# Tuning a nanobody against Cmr5

Target, the CRISPR type III-B/RAMP module-associated protein Cmr5 from Pseudomonadota (possibly a single domain): MATLEQQRAQDAWNKCAHYTKEHVNLAKGLPALIMNSGLMQVLAFCHEKGGANEKVAEDLRTWLSQRFNSVLKDPGFESMMESLMKTQSADYQAITAEAFAWLRWMRQMAAARVN

Starting binder, a nanobody: QVQLVESGGGLVQAGGTLKLSCAASGSVSVSNEAAWYRQAPGKQRELVASIYNDVFIRYADSVKGRFTISKDNAENTLYLRMNSLKPEDTAVYYCKARDSSSPDAYYYWGQGTQVTVSS

Co-folded model of the target and the binder:
Amino acid sequence: MATLEQQRAQDAWNKCAHYTKEHVNLAKGLPALIMNSGLMQVLAFCHEKGGANEKVAEDLRTWLSQRFNSVLKDPGFESMMESLMKTQSADYQAITAEAFAWLRWMRQMAAARVN
Amino acid sequence: QVQLVESGGGLVQAGGTLKLSCAASGSVSVSNEAAWYRQAPGKQRELVASIYNDVFIRYADSVKGRFTISKDNAENTLYLRMNSLKPEDTAVYYCKARDSSSPDAYYYWGQGTQVTVSS
Repeated sequence: MATLEQQRAQDAWNKCAHYTKEHVNLAKGLPALIMNSGLMQVLAFCHEKGGANEKVAEDLRTWLSQRFNSVLKDPGFESMMESLMKTQSADYQAITAEAFAWLRWMRQMAAARVN
Repeated sequence: QVQLVESGGGLVQAGGTLKLSCAASGSVSVSNEAAWYRQAPGKQRELVASIYNDVFIRYADSVKGRFTISKDNAENTLYLRMNSLKPEDTAVYYCKARDSSSPDAYYYWGQGTQVTVSS
């Protein structure tokens, strides 16, 4: 059975297969934005911008939904925002920490896969 | 060239039924992500129903149990069946669908179809 670190790495590797340098640069910037403005505001920002921003955010939401399926059942933007608004503080903190962990792997995997 | 065309709107008495259609063409597809929104006069556009990734269906609380979203991937068409219509359902209804020519999330909107529910 794969460890959580192995699962994060595998997910990032699979999803960055179609990334360009634009996606990589956007993903690299997301941790700082989340730290400054919080997970919900960043997901909303990416959805508003669309394009590569939203593709990276969609990939993140999909991972979070898989990881926290009991509280984040639907990775769609509107459903994810509603779920996060209802989430208890401890769960929200754990979800945010998972977002950082996944984004760290995405940065490493995308650097290895995308020129 | 992309295009989304809504149809099926009109005037209906409270308690009535309407079926809206949204035909997608060009690079726009209803297969991955598609939704119905509505906007009443003086209000912000709001989600009515959505399908995400062919699997996840969501309804606004105000329409649950009365409205049904569906699609036909072969015809590239999104539907909204609206039962037990109320005057507060009066709005312009818009479809939203995703560009299938790119893995990135570019969304397109139709021009809207008016639904008017009289008491």

The target's site includes helical Glu54, Lys55, Glu58, Thr62, Glu78, Ser79 and Glu82, and loop residues Asp74, Pro75 and Gly76. It extends to His18, His23, Gly50, Gly51 and Ala52. The binder meets it mainly through CDR2 and CDR3.

Every structure here, and every gain, loss or tie, is computed rather than measured. Numbering is sequential along each chain, not by an antibody scheme. Each variant is made from the baseline, the best design so far, and compared with it.

## CDR2 and CDR3 against an acidic surface

Do Tyr52→Phe and Phe56→Ile together damage the interface?

Result: Yes, predicted binding suffers greatly, and the baseline stays. In CDR2, Tyr52 hydrogen-bonds to target Glu58 and rests on Pro75 and Gly76, while Phe56 lies against target Asp74 and Pro75. The variant cannot be placed reliably on the target. Losing the hydroxyl, the neighbouring ring, or both could be responsible.

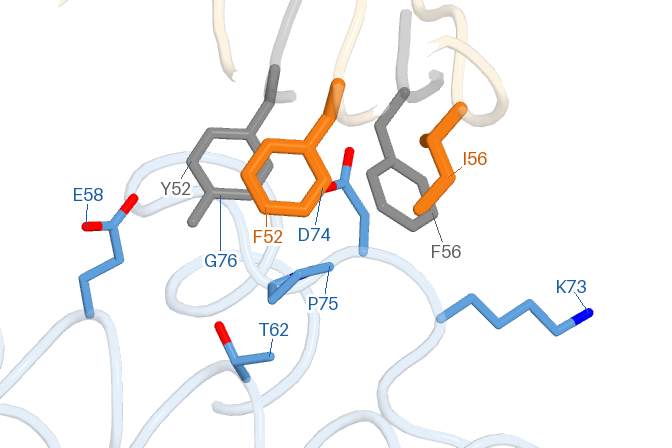
Tyr52→Phe and Phe56→Ile near target Glu58, Asp74, Pro75 and Gly76, with old side chains gray, new ones orange and target residues blue. Here and below, any dashes link polar atoms that lie close in one sampled model; only those that persist from model to model count as bonds in the text.

Weaker or stronger: the binder with Pro103→Asp?

Result: Stronger, by prediction, and this becomes the baseline. In CDR3, proline only grazes target Lys55, and aspartate only grazes Lys55 and His18, so direct contacts hardly explain the gain. Removing proline's backbone constraint may let the loop settle differently: binder Tyr106 now reaches target Gly50.

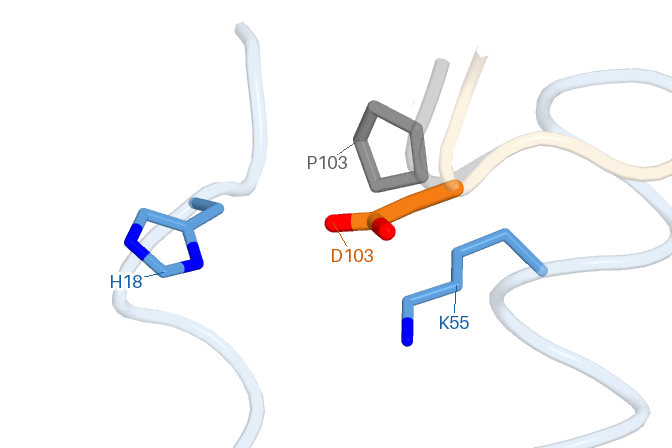
Pro103→Asp beside target His18 and Lys55.

Does Arg58→Tyr favour or disfavour binding?

Result: It strongly disfavours predicted binding and is dropped. The binder's Arg58, in CDR2, packs against target Ser79 and forms a salt bridge with Glu82. With tyrosine, no dependable complex emerges. A rigid, neutral ring probably cannot replace a flexible cation beside this acidic helix.

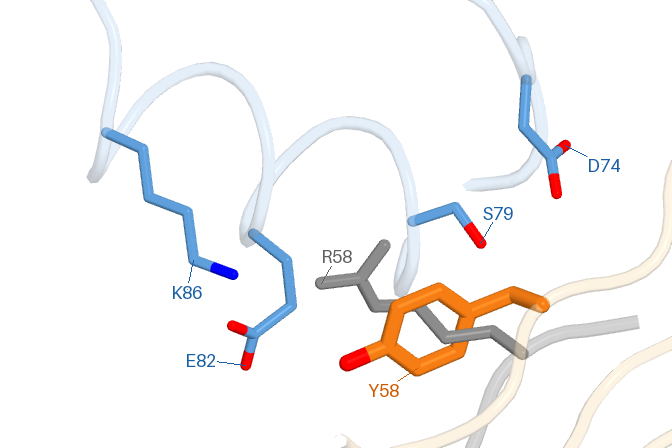
Arg58→Tyr near target Ser79, Glu82 and Lys86.

Should we expect Asn53→Arg with Ala105→Val to boost binding?

Result: Yes, a large boost is predicted, and both enter the baseline. Asn53 in CDR2 has no lasting contact, whereas arginine forms a salt bridge with target Glu58 and a hydrogen bond to Thr62. In CDR3, Val105 keeps alanine's backbone hydrogen bond to target Gly51 and its packing against Glu54. The new charge pair is a plausible cause, though this variant cannot separate the substitutions.

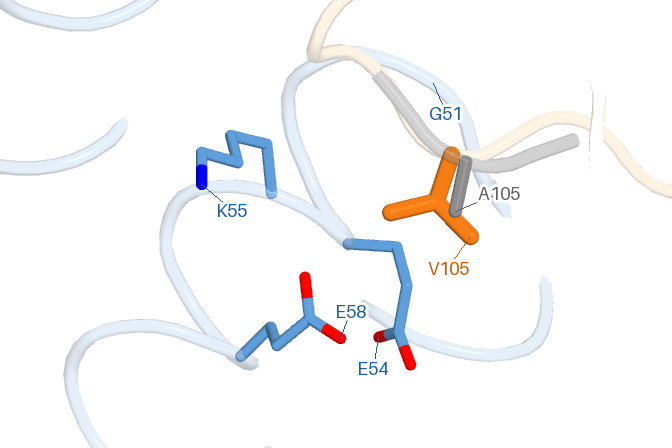
Ala105→Val among target Gly51, Glu54, Lys55 and Glu58.

Which binds more tightly, the Tyr52→Trp variant or the baseline?

Result: The baseline, by a wide predicted margin. Tryptophan retains the hydrogen bond to target Glu58 and the contacts with Pro75 and Gly76, and adds packing against Glu58. Next door, however, binder Arg53 loses its hydrogen bond to target Thr62. The larger ring may disturb the fit of CDR2, although these changes seem small for such a decline.

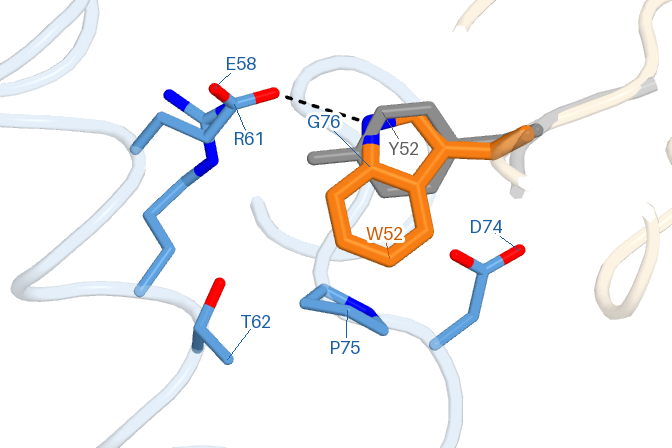
Tyr52→Trp near target Glu58, Thr62, Pro75 and Gly76.

Does Asp104→Ala with Tyr107→Ser improve, impair or maintain binding?

Result: It likely impairs binding severely, and neither is kept. Asp104 hydrogen-bonds to target His23 and packs against Gly51 and Ala52; alanine keeps only the Gly51 contact. Tyr107 leans on target His47, which serine no longer steadily reaches. A new bond from the backbone of binder Asp103 to His23 apparently fails to compensate. Either CDR3 truncation could be the costly one.

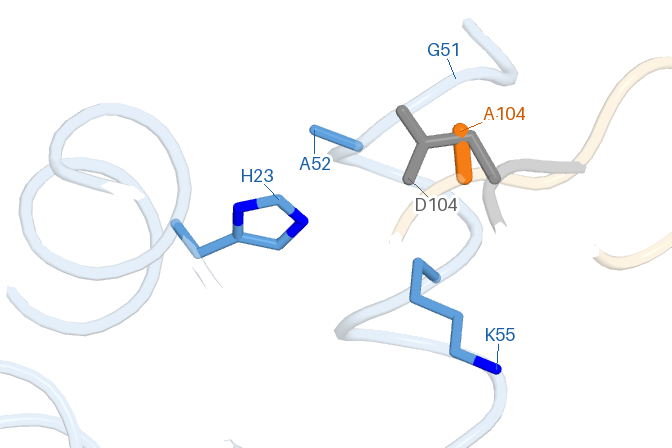
Asp104→Ala beside target His23, Gly51 and Ala52.

Do Tyr52→Arg and Arg58→His damage the interface?

Result: Yes, the predicted damage is large, so the baseline stands. Arg52 forms a salt bridge with target Asp74 but gives up tyrosine's bond to Glu58. His58 hydrogen-bonds to target Glu82, replacing a salt bridge there and contacts with Glu78 and Ser79. Binder Arg53 also loses its bonds to target Glu58 and Thr62. One new charge pair seems poor payment for that network.

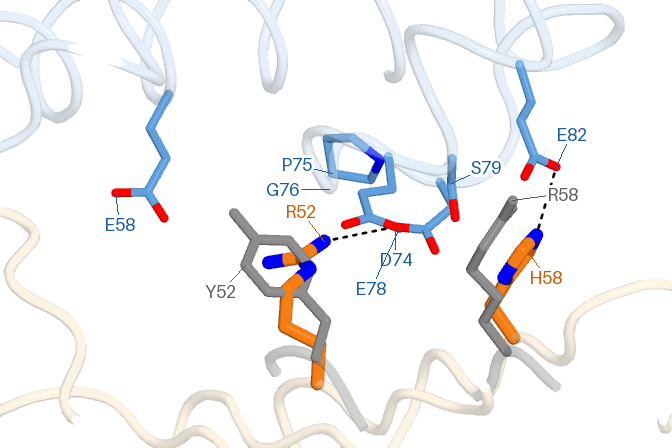
Tyr52→Arg and Arg58→His near target Glu58, Asp74, Glu78, Ser79 and Glu82.

## The His18 edge and the Glu58–Glu82 face

Weaker or stronger: the binder with Glu33→Tyr and Asp103→Gln?

Result: Stronger in the model, and both are carried forward. Glu33 in CDR1 sits near the like charges of target Glu58 and Glu78; tyrosine removes that charge without making a steady contact. Gln103 reaches further than aspartate, hydrogen-bonding to the backbone of target His18 and packing against His18 and Lys55. Reduced repulsion, the new contacts, or both may help.

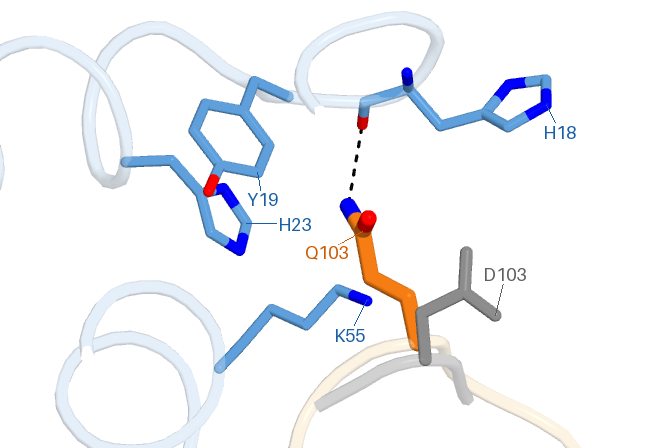
Asp103→Gln beside target His18 and Lys55.

Do Tyr52→Asn and Gln103→Glu favour or disfavour binding?

Result: They are predicted to disfavour it heavily and are discarded. Asn52 hydrogen-bonds to target Asp74 but abandons Glu58, Pro75 and Gly76. Glu103 still touches target His18, but loses the Lys55 contact and the backbone bond, perhaps because a carboxylate cannot donate a hydrogen bond as an amide can. Binder Tyr33 and framework Tyr37 gain bonds to target Glu78 without rescuing the pair.

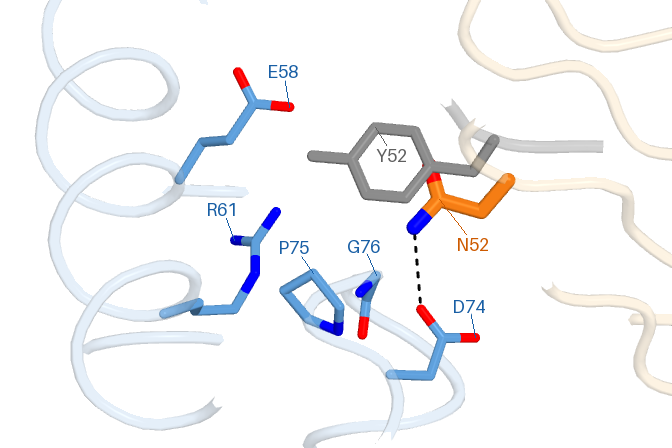
Tyr52→Asn near target Glu58, Asp74, Pro75 and Gly76.

Should we expect Arg58→Gln to boost binding?

Result: No, expect a decline; arginine stays. Glutamine preserves the hydrogen bond to target Ser79 but loses the Glu82 salt bridge and the packing against Glu78. Polarity alone seems insufficient where a long, positive side chain can pair with an acid.

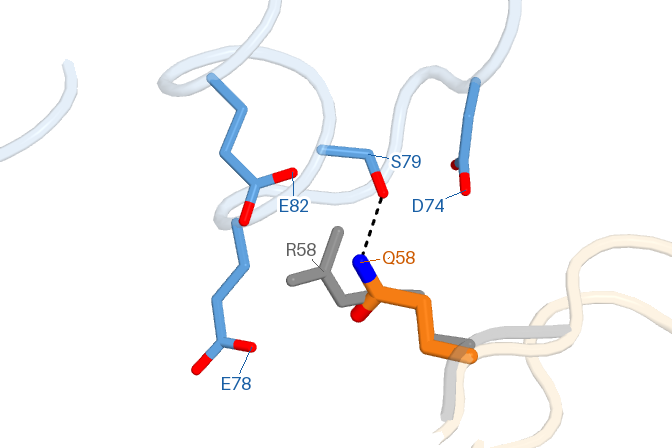
Arg58→Gln beside target Glu78, Ser79 and Glu82.

Which binds more tightly, the Arg53→Asn variant or the baseline?

Result: The baseline is predicted to bind far more tightly. Restoring asparagine removes the salt bridge to target Glu58 and all contact with Thr62. Because Val105 remains, this variant isolates position 53 and shows that arginine matters in its own right, presumably through both reach and charge.

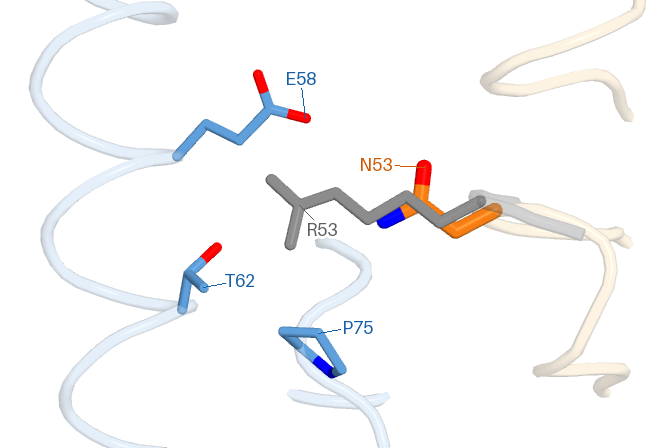
Arg53→Asn near target Glu58 and Thr62.

Does Arg58→Lys with Val105→Ile improve, impair or maintain binding?

Result: It likely maintains binding, and the baseline is unchanged. Lysine keeps the salt bridge with target Glu82, though it packs against Ser79 instead of hydrogen-bonding. Isoleucine keeps valine's contacts with target Gly51, Glu54 and Lys55 and also reaches Glu58. Elsewhere, binder Arg53 loses its salt bridge and Asp104 its hydrogen bond, while Tyr33 and Tyr37 gain bonds to target Glu78. Both substitutions may be tolerated, or their effects may cancel.

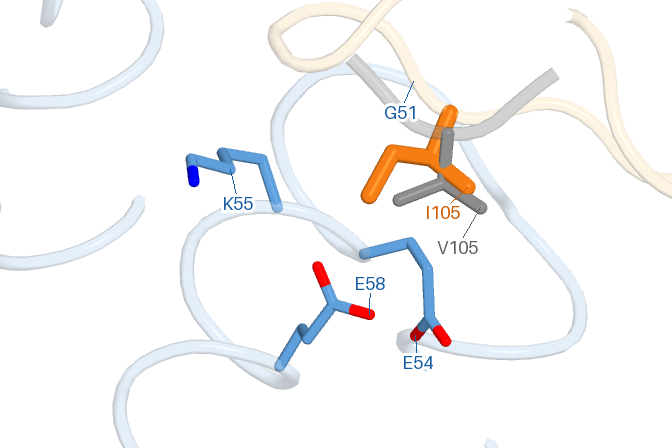
Val105→Ile among target Gly51, Glu54, Lys55 and Glu58.

## Around target Gly51, Lys55 and Pro75

Do Gln103→Tyr and Tyr106→Gln damage the interface?

Result: Yes, modelled binding falls sharply, and both are set aside. Tyr103 packs against target His18, and its backbone bonds to His23, but glutamine's His18 hydrogen bond and Lys55 contact disappear. Gln106 merely brushes target Gly50 and Gly51, whereas tyrosine packs against Gly51. Both CDR3 positions lose contacts, so the cost cannot be assigned to one.

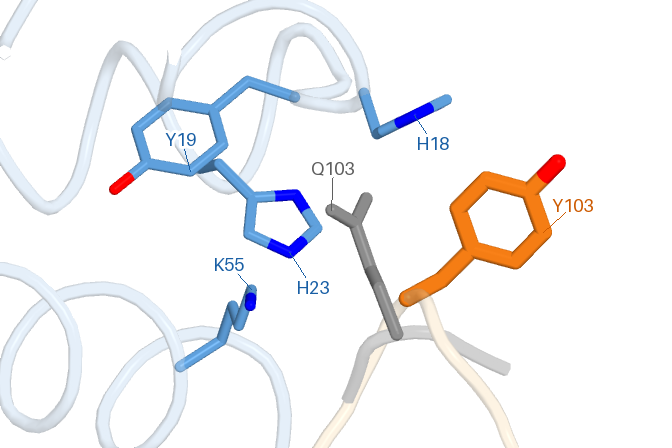
Gln103→Tyr near target His18, His23 and Lys55.

Weaker or stronger: the binder with Tyr52→Ile and Arg58→Lys?

Result: Much weaker, by prediction, so the baseline holds. No trustworthy placement is found, leaving no new contacts to compare with those of binder Tyr52 and Arg58. Since Lys58 appears in the earlier neutral variant, suspicion falls on isoleucine, which has neither a ring to cover target Pro75 and Gly76 nor a donor for Glu58.

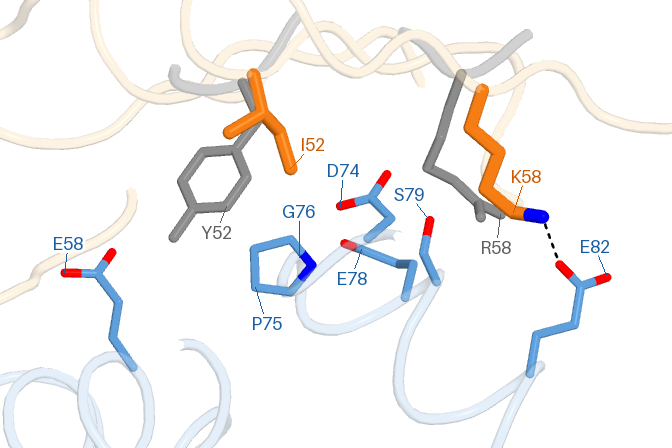
Tyr52→Ile and Arg58→Lys near target Glu58, Pro75, Gly76 and Glu82.

Does Tyr106→Leu favour or disfavour binding?

Result: It disfavours predicted binding, and tyrosine remains. Leucine scarcely reaches target Gly51, and binder Gln103 loses its His18 hydrogen bond and Lys55 contact. Glycine leaves its backbone exposed, a surface that a flat ring may cover better than a branched side chain, perhaps steadying the rest of CDR3.

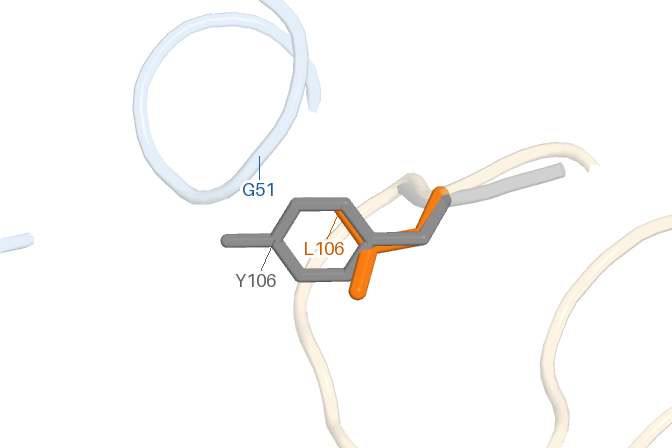
Tyr106→Leu beside target Gly51.

Should we expect Tyr52→Ser to boost binding?

Result: No, expect a steep decline; the baseline is retained. The model gives no reliable bound arrangement. Serine has a hydroxyl, but is probably too short to reach target Glu58 while covering Pro75 and Gly76. As a lone substitution, it points directly to the importance of Tyr52.

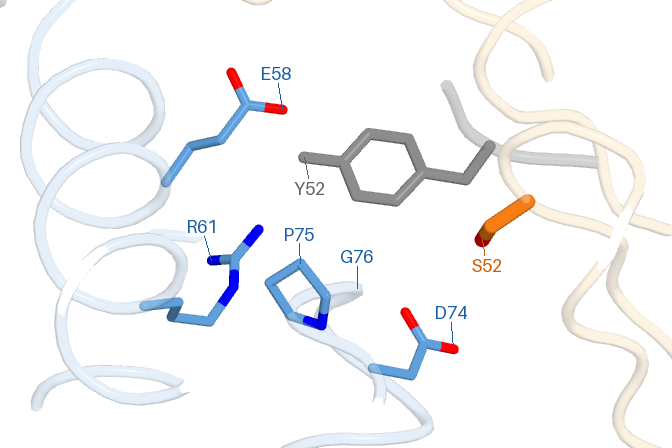
Tyr52→Ser near target Glu58, Pro75 and Gly76.

Which binds more tightly, the Gln103→Ser variant or the baseline?

Result: The baseline is predicted to, and is kept. Serine only skims target Lys55 and loses both the hydrogen bond and the packing at His18. This suggests that glutamine's length and amide are useful here, whatever Tyr33 contributes.

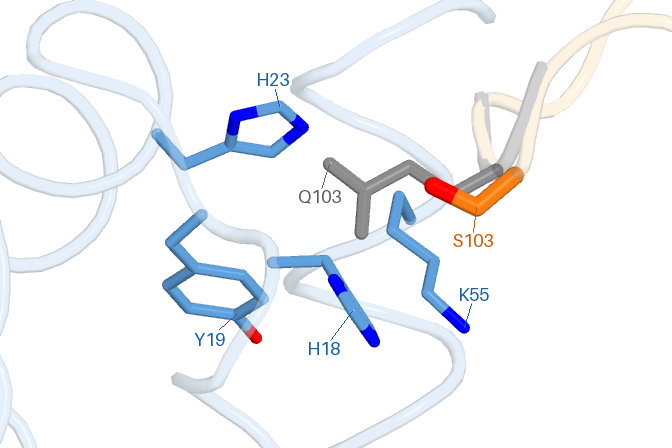
Gln103→Ser near target His18 and Lys55.

## What Cmr5 wants from a binder

The best design carries Glu33→Tyr, Asn53→Arg, Pro103→Gln (by way of aspartate) and Ala105→Val. It has a confidently modelled interface and is predicted to bind far better than the start.

Its sequence: QVQLVESGGGLVQAGGTLKLSCAASGSVSVSNYAAWYRQAPGKQRELVASIYRDVFIRYADSVKGRFTISKDNAENTLYLRMNSLKPEDTAVYYCKARDSSSQDVYYYWGQGTQVTVSS

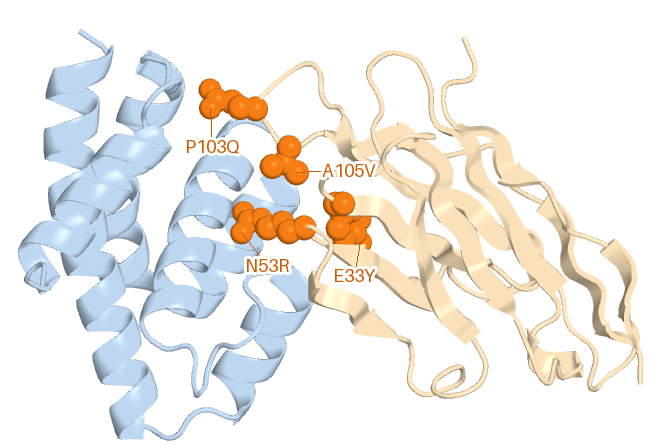
The final complex, with the target pale blue, the binder pale orange and side chains that differ from the start as orange spheres.

In CDR2, the predictions favour tyrosine at 52, bonding to target Glu58 while covering Pro75 and Gly76. Every variant replacing it fares far worse, including the lone changes to larger tryptophan and smaller serine. They also favour long cations: Arg53 for target Glu58 and Thr62, and Arg58 for target Glu82, with lysine a possible alternative at 58. Binder Phe56 covers target Asp74 and Pro75, but is never changed alone.

In CDR3, they favour glutamine at 103 to reach target His18 and Lys55, and tyrosine at 106 over target Gly51. Asp104 bonds to target His23, and Val105 pairs its backbone with Gly51, though neither side chain is tested in isolation. Binder Arg98, never varied, adds another salt bridge to target Glu58.

The predictions argue against neutral replacements for the CDR2 arginines, shortening Gln103, and losing the rings at 52 and 106. Extra contacts are no guarantee either: bonds from binder Tyr33 or Tyr37 to target Glu78 appear in several variants that bring no predicted gain.